Researcher: The target is an EexN family lipoprotein from Sphingomonadaceae: MRACLPLTAVALALATGACTSEPRGKDHFERHPDELAAVLKACADGTHNVPQECANAADVDILRKARGSLGQ

The starting nanobody, numbered sequentially along its chain, is: EVQLVESGGRLVRTGGSLRLSCAASGFTSSTKMVGWFRQAPGKEREVVAAIFTRDGSTWHADFVKGRFTISRDNAKNTVYLQMNSLKPEDTAVYYCAAYVRESNDTTDVTFYWGQGTQVTVSS

The predicted pose of the binder on its target:
């Protein structure tokens, strides 16, 4: 799909949203806890319009809670 | 409620293989993750591997990647941990656990544990 590729070269076309059709995956959120936190907040607020990212982030959040809060 | 019973833990030699089983009952659509944890003597409990029930994807801790594989038999409500290339450092009590979220509210979560099964890897 050409739409995602041309958008790096045509940064203005990023405003159309066509360049970001692939949701960030669980591996990505594991490696980027700052992005995980932001997406979790936006999904909770109802402002994150990428449902797959909300689902992926929720799963990683469960894993993080399992690691860090075994006594929670 | 969720009930989990582990089995298969035993003494094996370094380099050996072992499969742990977790017989589960009471899983619902609210069961969000099932995983294997372990606790070695004098150490904190740690996550070994997990299955996310939403999409069936799996996760493995880096210290077991390539050696351990989590899998699930949906027909039997059984979760497995295949353990290959075992090392003395893998000696621990292994626990099956389920993470249940009853609603979309993340404050309504419950974590269920099995009794544990002992794995001992001799040098």
């Amino acid at each position: 799909m050409r739409a995602c590729l041309p958008l790096t070269a045509v940064a203005l076309a990023l405003a159309t949203g066509a360049c970001t059709s692939e949701p960030r995956g669980k591996d990505h959120f594991e490696r980027h806890p700052d992005e995980l936190a932001a997406v979790l907040k936006a999904c909770a607020d109802g402002t994150h319009n990428v449902p797959q990212e909300c689902a992926n982030a929720a799963d990683v959040d469960i894993l993080r809670k399992a690691r860090g809060s075994l006594g929670q | 409620e969720v009930q989990l019973v582990e089995s298969g833990g035993r003494l094996v030699r370094t380099g050996g293989s072992l499969r742990l089983s977790c017989a589960a009952s009471g899983f619902t659509s609210s069961t969000k993750m099932v995983g294997w944890f372990r606790q070695a003597p004098g150490k904190e409990r740690e996550v070994v591997a997990a299955i996310f029930t939403r999409d069936g994807s799996t996760w493995h801790a880096d210290f077991v990647k390539g050696r351990f594989t989590i899998s699930r038999d949906n027909a039997k409500n059984t979760v497995y941990l295949q353990m290959n290339s075992l090392k003395p450092e893998d000696t621990a009590v292994y626990y099956c656990a389920a993470y249940v979220r009853e609603s979309n509210d993340t404050t309504d979560v419950t974590f269920y544990w099995g009794q544990g099964t002992q794995v001992t890897v001799s040098s």

Modeller: Every structure and outcome discussed here is predicted by computation, not measured.

Researcher: What does R54I do? The binder's Arg54, in CDR2, forms a salt bridge with target Asp59, hydrogen-bonds to Asn56, touches Ala55 and lies near the similarly charged Lys26.

Modeller: The mutant ranks about level with the start, which stays the best design so far. Ile54 makes no lasting contact, but binder Ser57 gains a hydrogen bond to target Asp59, which may compensate.

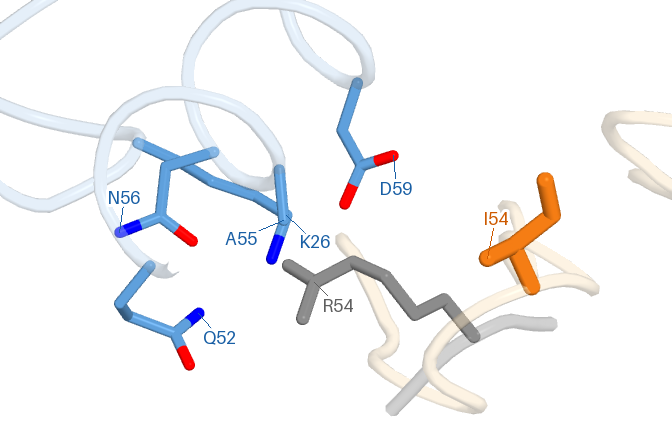
R54I, with the old side chain gray, the new one orange, and target residues including Lys26, Asn56 and Asp59 blue. Throughout, dashed lines are the polar contacts of just the one model drawn; the description keeps to bonds found in a majority of the models.

Researcher: And F52R? This CDR2 phenylalanine rests against target Lys26, Asp59 and Leu63.

Modeller: It ranks worse and is dropped. No reliable binding arrangement emerges, so I can only infer that a flexible, charged side chain substitutes poorly for the nonpolar ring.

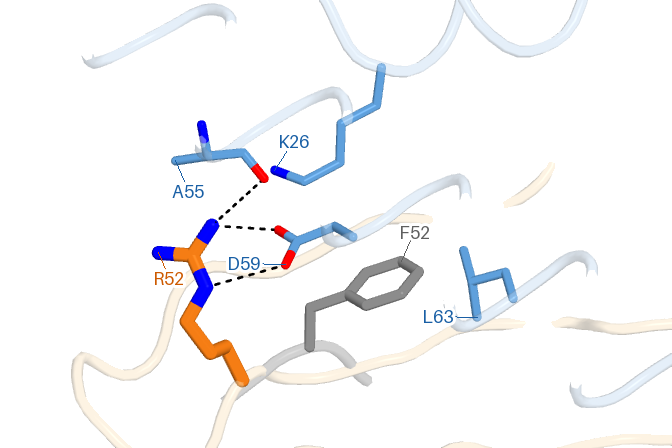
F52R beside target Lys26, Asp59 and Leu63.

Researcher: S57Y replaces the CDR2 serine that hydrogen-bonds to target Lys26.

Modeller: The ranking hardly moves, so serine stays. Tyrosine leans against the same lysine, perhaps trading the hydrogen bond for packing of similar value.

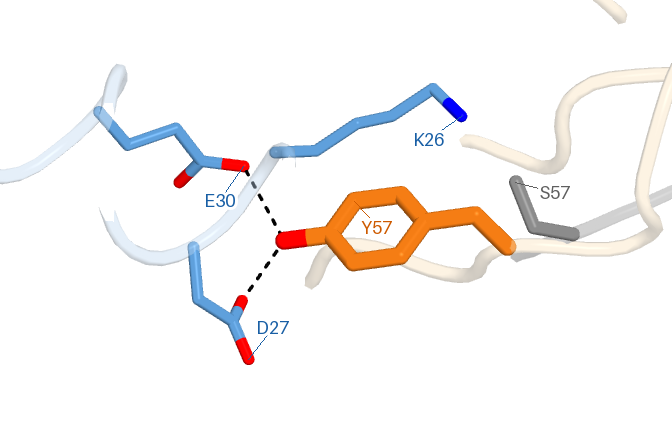
S57Y near target Lys26, Asp27 and Glu30.

Researcher: What about S57V+Y99H? Besides that serine, it changes CDR3's Tyr99, which touches target Ile62.

Modeller: It ranks about the same, and neither replacement is kept. Val57 only grazes target Lys26, while His99 still meets Ile62. The serine's hydrogen bond seems dispensable here.

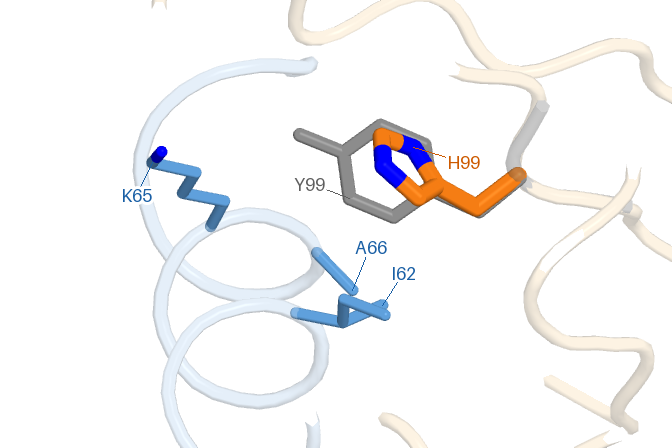
Y99H with target Ile62, Lys65 and Ala66.

Researcher: W59L shrinks a CDR2 tryptophan lying against target Glu30 and Leu63.

Modeller: That is roughly a tie, so tryptophan remains. Leucine contacts target Lys26 and Asp27 instead, possibly offsetting the lost packing.

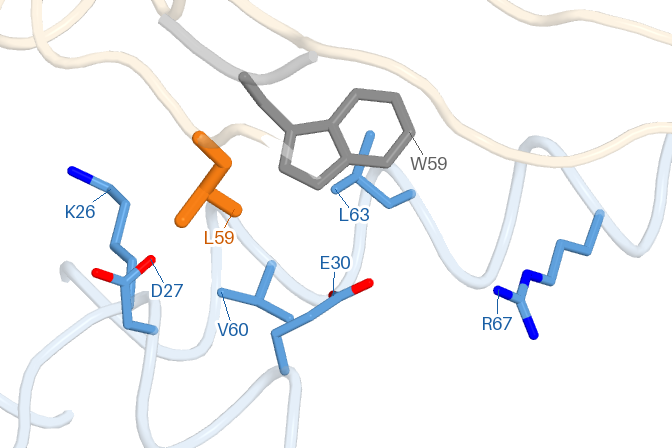
W59L among target Lys26, Asp27, Glu30 and Leu63.

Researcher: In CDR1, Lys32 touches target Ile62. How does K32F fare?

Modeller: The ranking is essentially unchanged, and the start stands. Phenylalanine touches the same isoleucine, so its ring apparently adds little to what lysine's hydrocarbon stem provides.

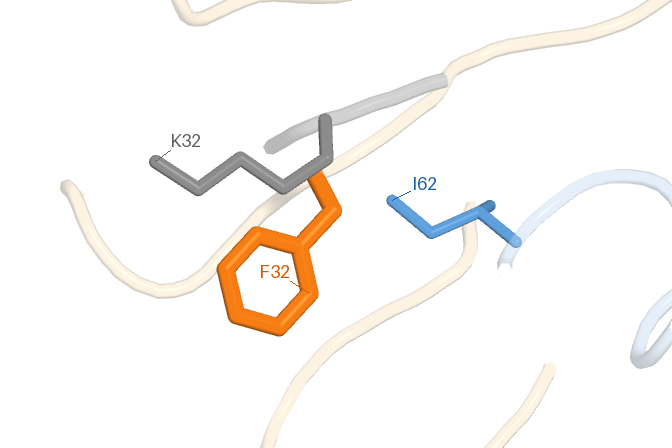
K32F next to target Ile62.

Researcher: F52H puts a different ring where phenylalanine meets target Lys26, Asp59 and Leu63.

Modeller: This mutant ranks worse and is set aside. It cannot be placed on the target with confidence. Histidine is smaller and more polar, which suggests that a ring alone is not enough.

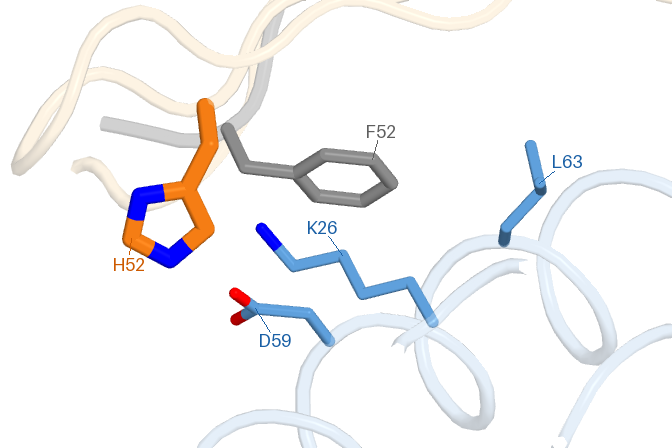
F52H overlaid on the earlier design's pose, with target Lys26, Asp59 and Leu63.

Researcher: N104Y changes a CDR3 asparagine that has no consistent contact with the target.

Modeller: It ranks better and becomes the best design so far. Tyr104 settles against target Cys43, Ala44, Cys54 and Ala58, small, largely nonpolar residues that plausibly suit a broad ring. Its neighbours join in: binder Arg101 touches target Ala58, while binder Thr106 meets Leu40 and forms a backbone hydrogen bond with Lys65.

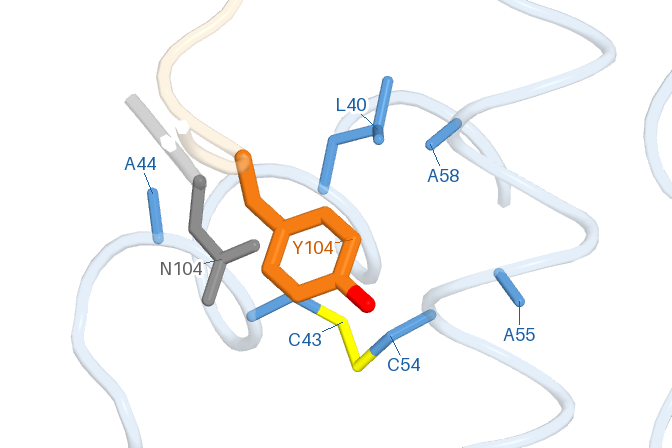
N104Y, with the old binder overlaid on the new pose, near target Cys43, Ala44, Cys54 and Ala58.

Researcher: With Tyr104 in place, what does K32W do to the lysine touching target Ile62?

Modeller: The result is a worse ranking, so lysine stays. Tryptophan reaches target Ala55 and Ala58 as well as Ile62, and binder Arg101 gains a salt bridge with Asp61 while nearing the positive Lys65. However, binder Met33 loses target Leu63, and binder Arg45 loses Leu70. Since phenylalanine is tolerated in the starting design, the bulkier ring may be shifting the fit.

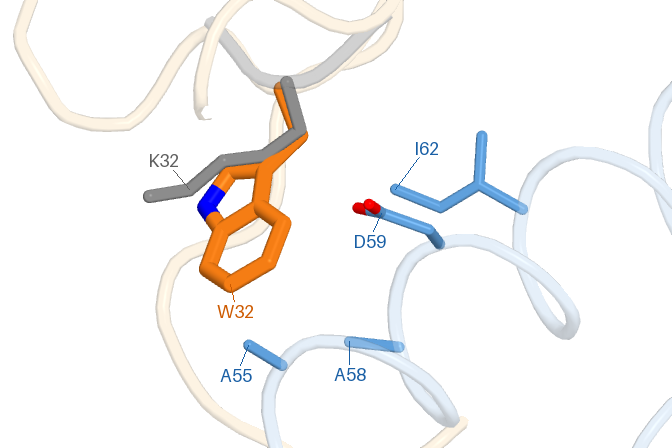
K32W beside target Ala55, Ala58 and Ile62.

Researcher: R54W replaces the arginine that engages target Ala55, Asn56 and Asp59.

Modeller: It ranks far worse and is discarded. Tryptophan lies against target Gln52, without the salt bridge or hydrogen bond. Binder Phe52 gains contact with target Lys26, but binder Met33 loses Leu63. Given the neutral R54I, arginine's bonds may matter more once Tyr104 is present, or tryptophan may be too bulky.

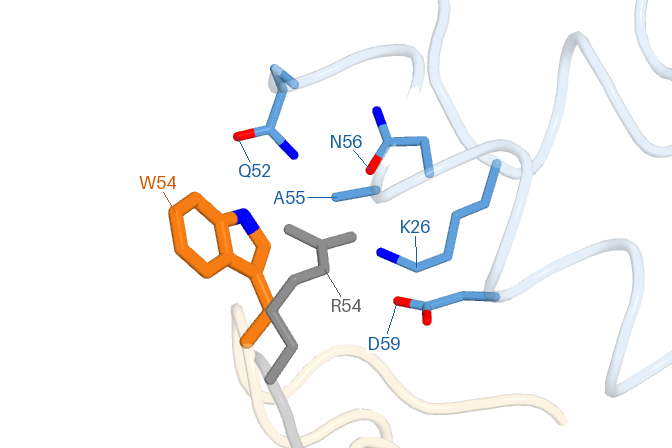
R54W with target Gln52, Ala55, Asn56 and Asp59.

Researcher: D105R reverses the charge of a CDR3 aspartate that just brushes target Ala44.

Modeller: That ranks better and is carried forward. Arg105 hydrogen-bonds to the backbone of target Ala44 and lies along Ala44 and Gly46. Binder Tyr104 exchanges its packing against Cys43 and Ala44 for a backbone-to-backbone hydrogen bond with Ala44. Binder Arg101 gains a salt bridge with target Asp61 and framework Val47 meets Ala66, though Thr106 leaves Leu40. Arg105 forms no salt bridge itself, so its reach may matter more than its charge.

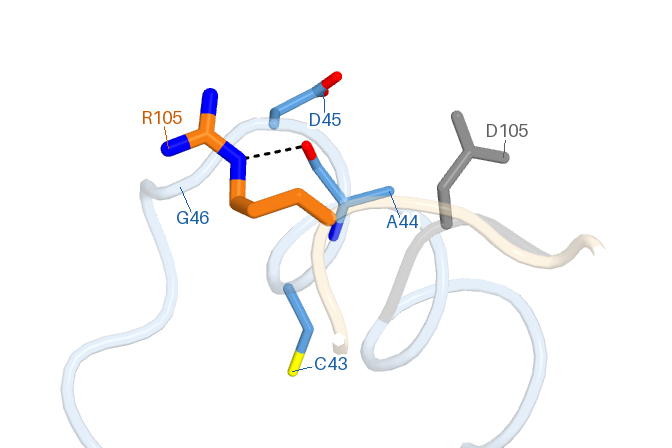
D105R, with the old binder overlaid on the new pose, near target Ala44, Asp45 and Gly46.

Researcher: And R54K, putting lysine where arginine contacts target Ala55, Asn56 and Asp59?

Modeller: Far worse, so arginine stays. Lysine only skims target Gln52 and Ala55, and binder Tyr104 loses its bond to Ala44 and its packing against Ala55 and Ala58. Positive charge alone seems insufficient; this design probably relies on arginine's longer reach and forked hydrogen-bonding tip.

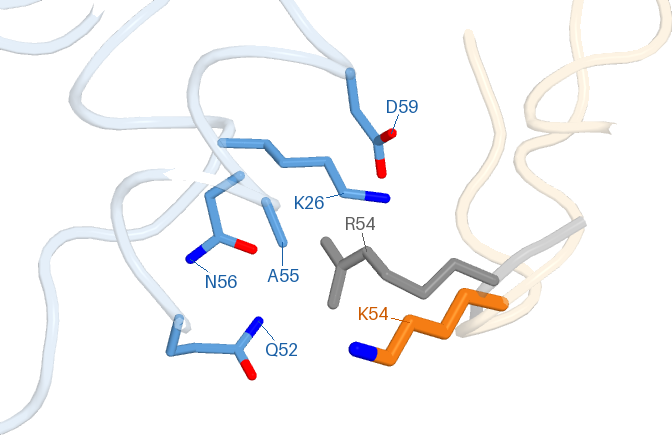
R54K near target Gln52, Ala55, Asn56 and Asp59.

Researcher: M33V+R54A changes that same arginine and CDR1's Met33, which touches target Ile62 and Leu63.

Modeller: The pair ranks far worse and is not kept. There is no dependable model of the complex. Losing arginine's bonds is a plausible cause, but the two replacements cannot be judged separately.

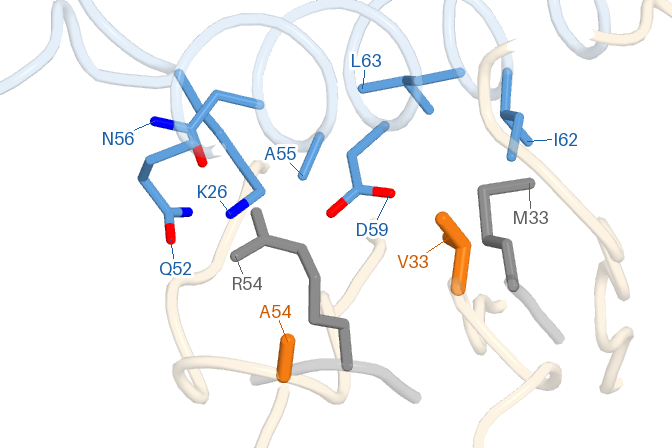
M33V+R54A with target Asn56, Asp59, Ile62 and Leu63.

Researcher: Binder Phe52 now rests against target Asp59 and Leu63. What happens with F52K?

Modeller: It ranks far worse, and phenylalanine remains. As with arginine and histidine, the binder's placement is uncertain. Together, these mutants suggest that polar or charged side chains suit this position poorly.

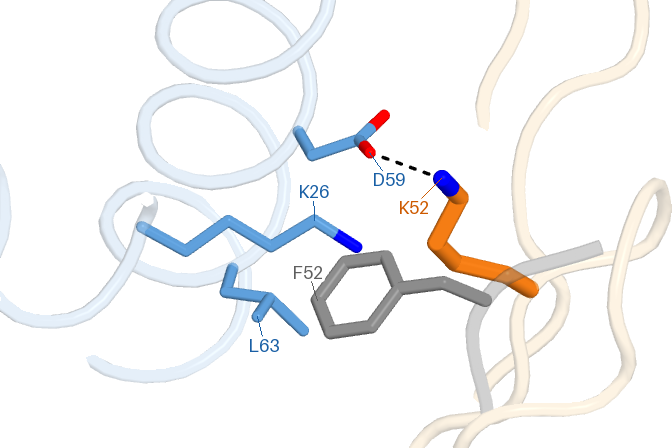
F52K beside target Lys26, Asp59 and Leu63.

Researcher: A50G+Y99A trims two side chains. CDR2's Ala50 grazes target Leu63, and CDR3's Tyr99 contacts Ile62 and Ala66.

Modeller: This mutant ranks better, and both replacements enter the best design so far. Gly50 has no persistent contact, while Ala99 still touches target Ile62. Binder Phe111 gains contact with target Ala66, although binder Met33 loses Leu63 and Arg101 loses Ile62. Less bulk may let the surfaces settle together, but neither replacement can take the credit alone.

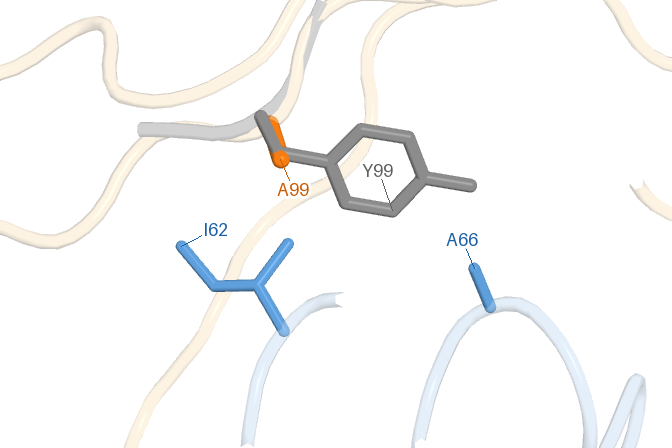
Y99A with target Ile62 and Ala66.

Researcher: What about R54A+R101H? Binder Arg54 bonds to target Asn56 and Asp59. CDR3's Arg101 touches target Ala58, pairs with Asp61 and sits near Lys65.

Modeller: The ranking is far worse, so both arginines stay. Ala54 makes no stable contact, and His101 only brushes target Ala58 and Ile62. Binder Ala99 also loses Ile62, and Arg105 loses its packing against Ala44 and Gly46. Removing the salt bridges probably loosens the wider interface, though each replacement's share is unknown.

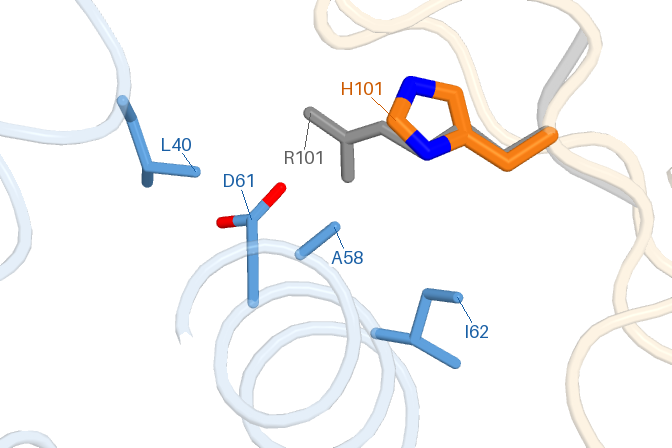
R101H near target Ala58, Asp61 and Ile62.

Researcher: R54N+D55N neutralizes neighbours in CDR2. Arg54 pairs with target Asp59, while Asp55 pairs with target Lys26 and lies near the negative Asp59.

Modeller: It ranks far worse and is dropped. Asn54 scarcely reaches target Asp59, Asn55 scarcely reaches Lys26, and binder Arg105 loses its packing against Ala44. Neutral amides apparently cannot stand in for the complementary charges, although losing Arg54 alone might explain the result.

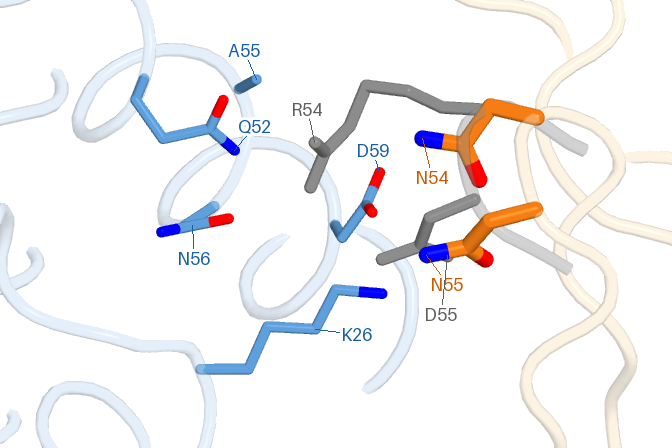
R54N+D55N with target Lys26, Asn56 and Asp59.

Researcher: Which design is best overall?

Modeller: The one carrying A50G+Y99A+N104Y+D105R. It ranks far better than the start, and its interface is predicted with moderate confidence. Its sequence is: EVQLVESGGRLVRTGGSLRLSCAASGFTSSTKMVGWFRQAPGKEREVVAGIFTRDGSTWHADFVKGRFTISRDNAKNTVYLQMNSLKPEDTAVYYCAAAVRESYRTTDVTFYWGQGTQVTVSS

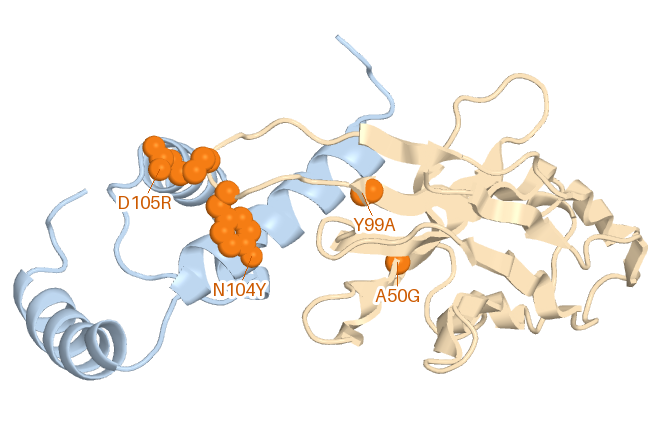
The final complex, with the target pale blue, the binder pale orange and side chains that differ from the start as orange spheres.

Researcher: What does this target want from a binder?

Modeller: The predictions favor largely nonpolar packing along the target helix bearing Ile62, Leu63 and Ala66, supplied by binder residues including Met33, Phe37, Val47, Trp59, Val109 and Phe111. Beside that patch, they favor a hydrophobic ring at binder position 52 and an arginine at 54 that reaches target Asn56 and Asp59. Binder Asp55 and Arg101 add salt bridges to target Lys26 and Asp61, though neither is tested alone.

In CDR3, they favor tyrosine at 104 against target Cys54, Ala55 and Ala58, and a long arginine at 105 reaching Ala44 and Gly46. Small residues at binder positions 50 and 99 are favored as a pair, while 32, 57 and 59 tolerate some change in the starting design without gain.

The predictions argue against polar or positive side chains at binder position 52, tryptophan at 32, and giving up Arg54, even for lysine, once Tyr104 engages the target.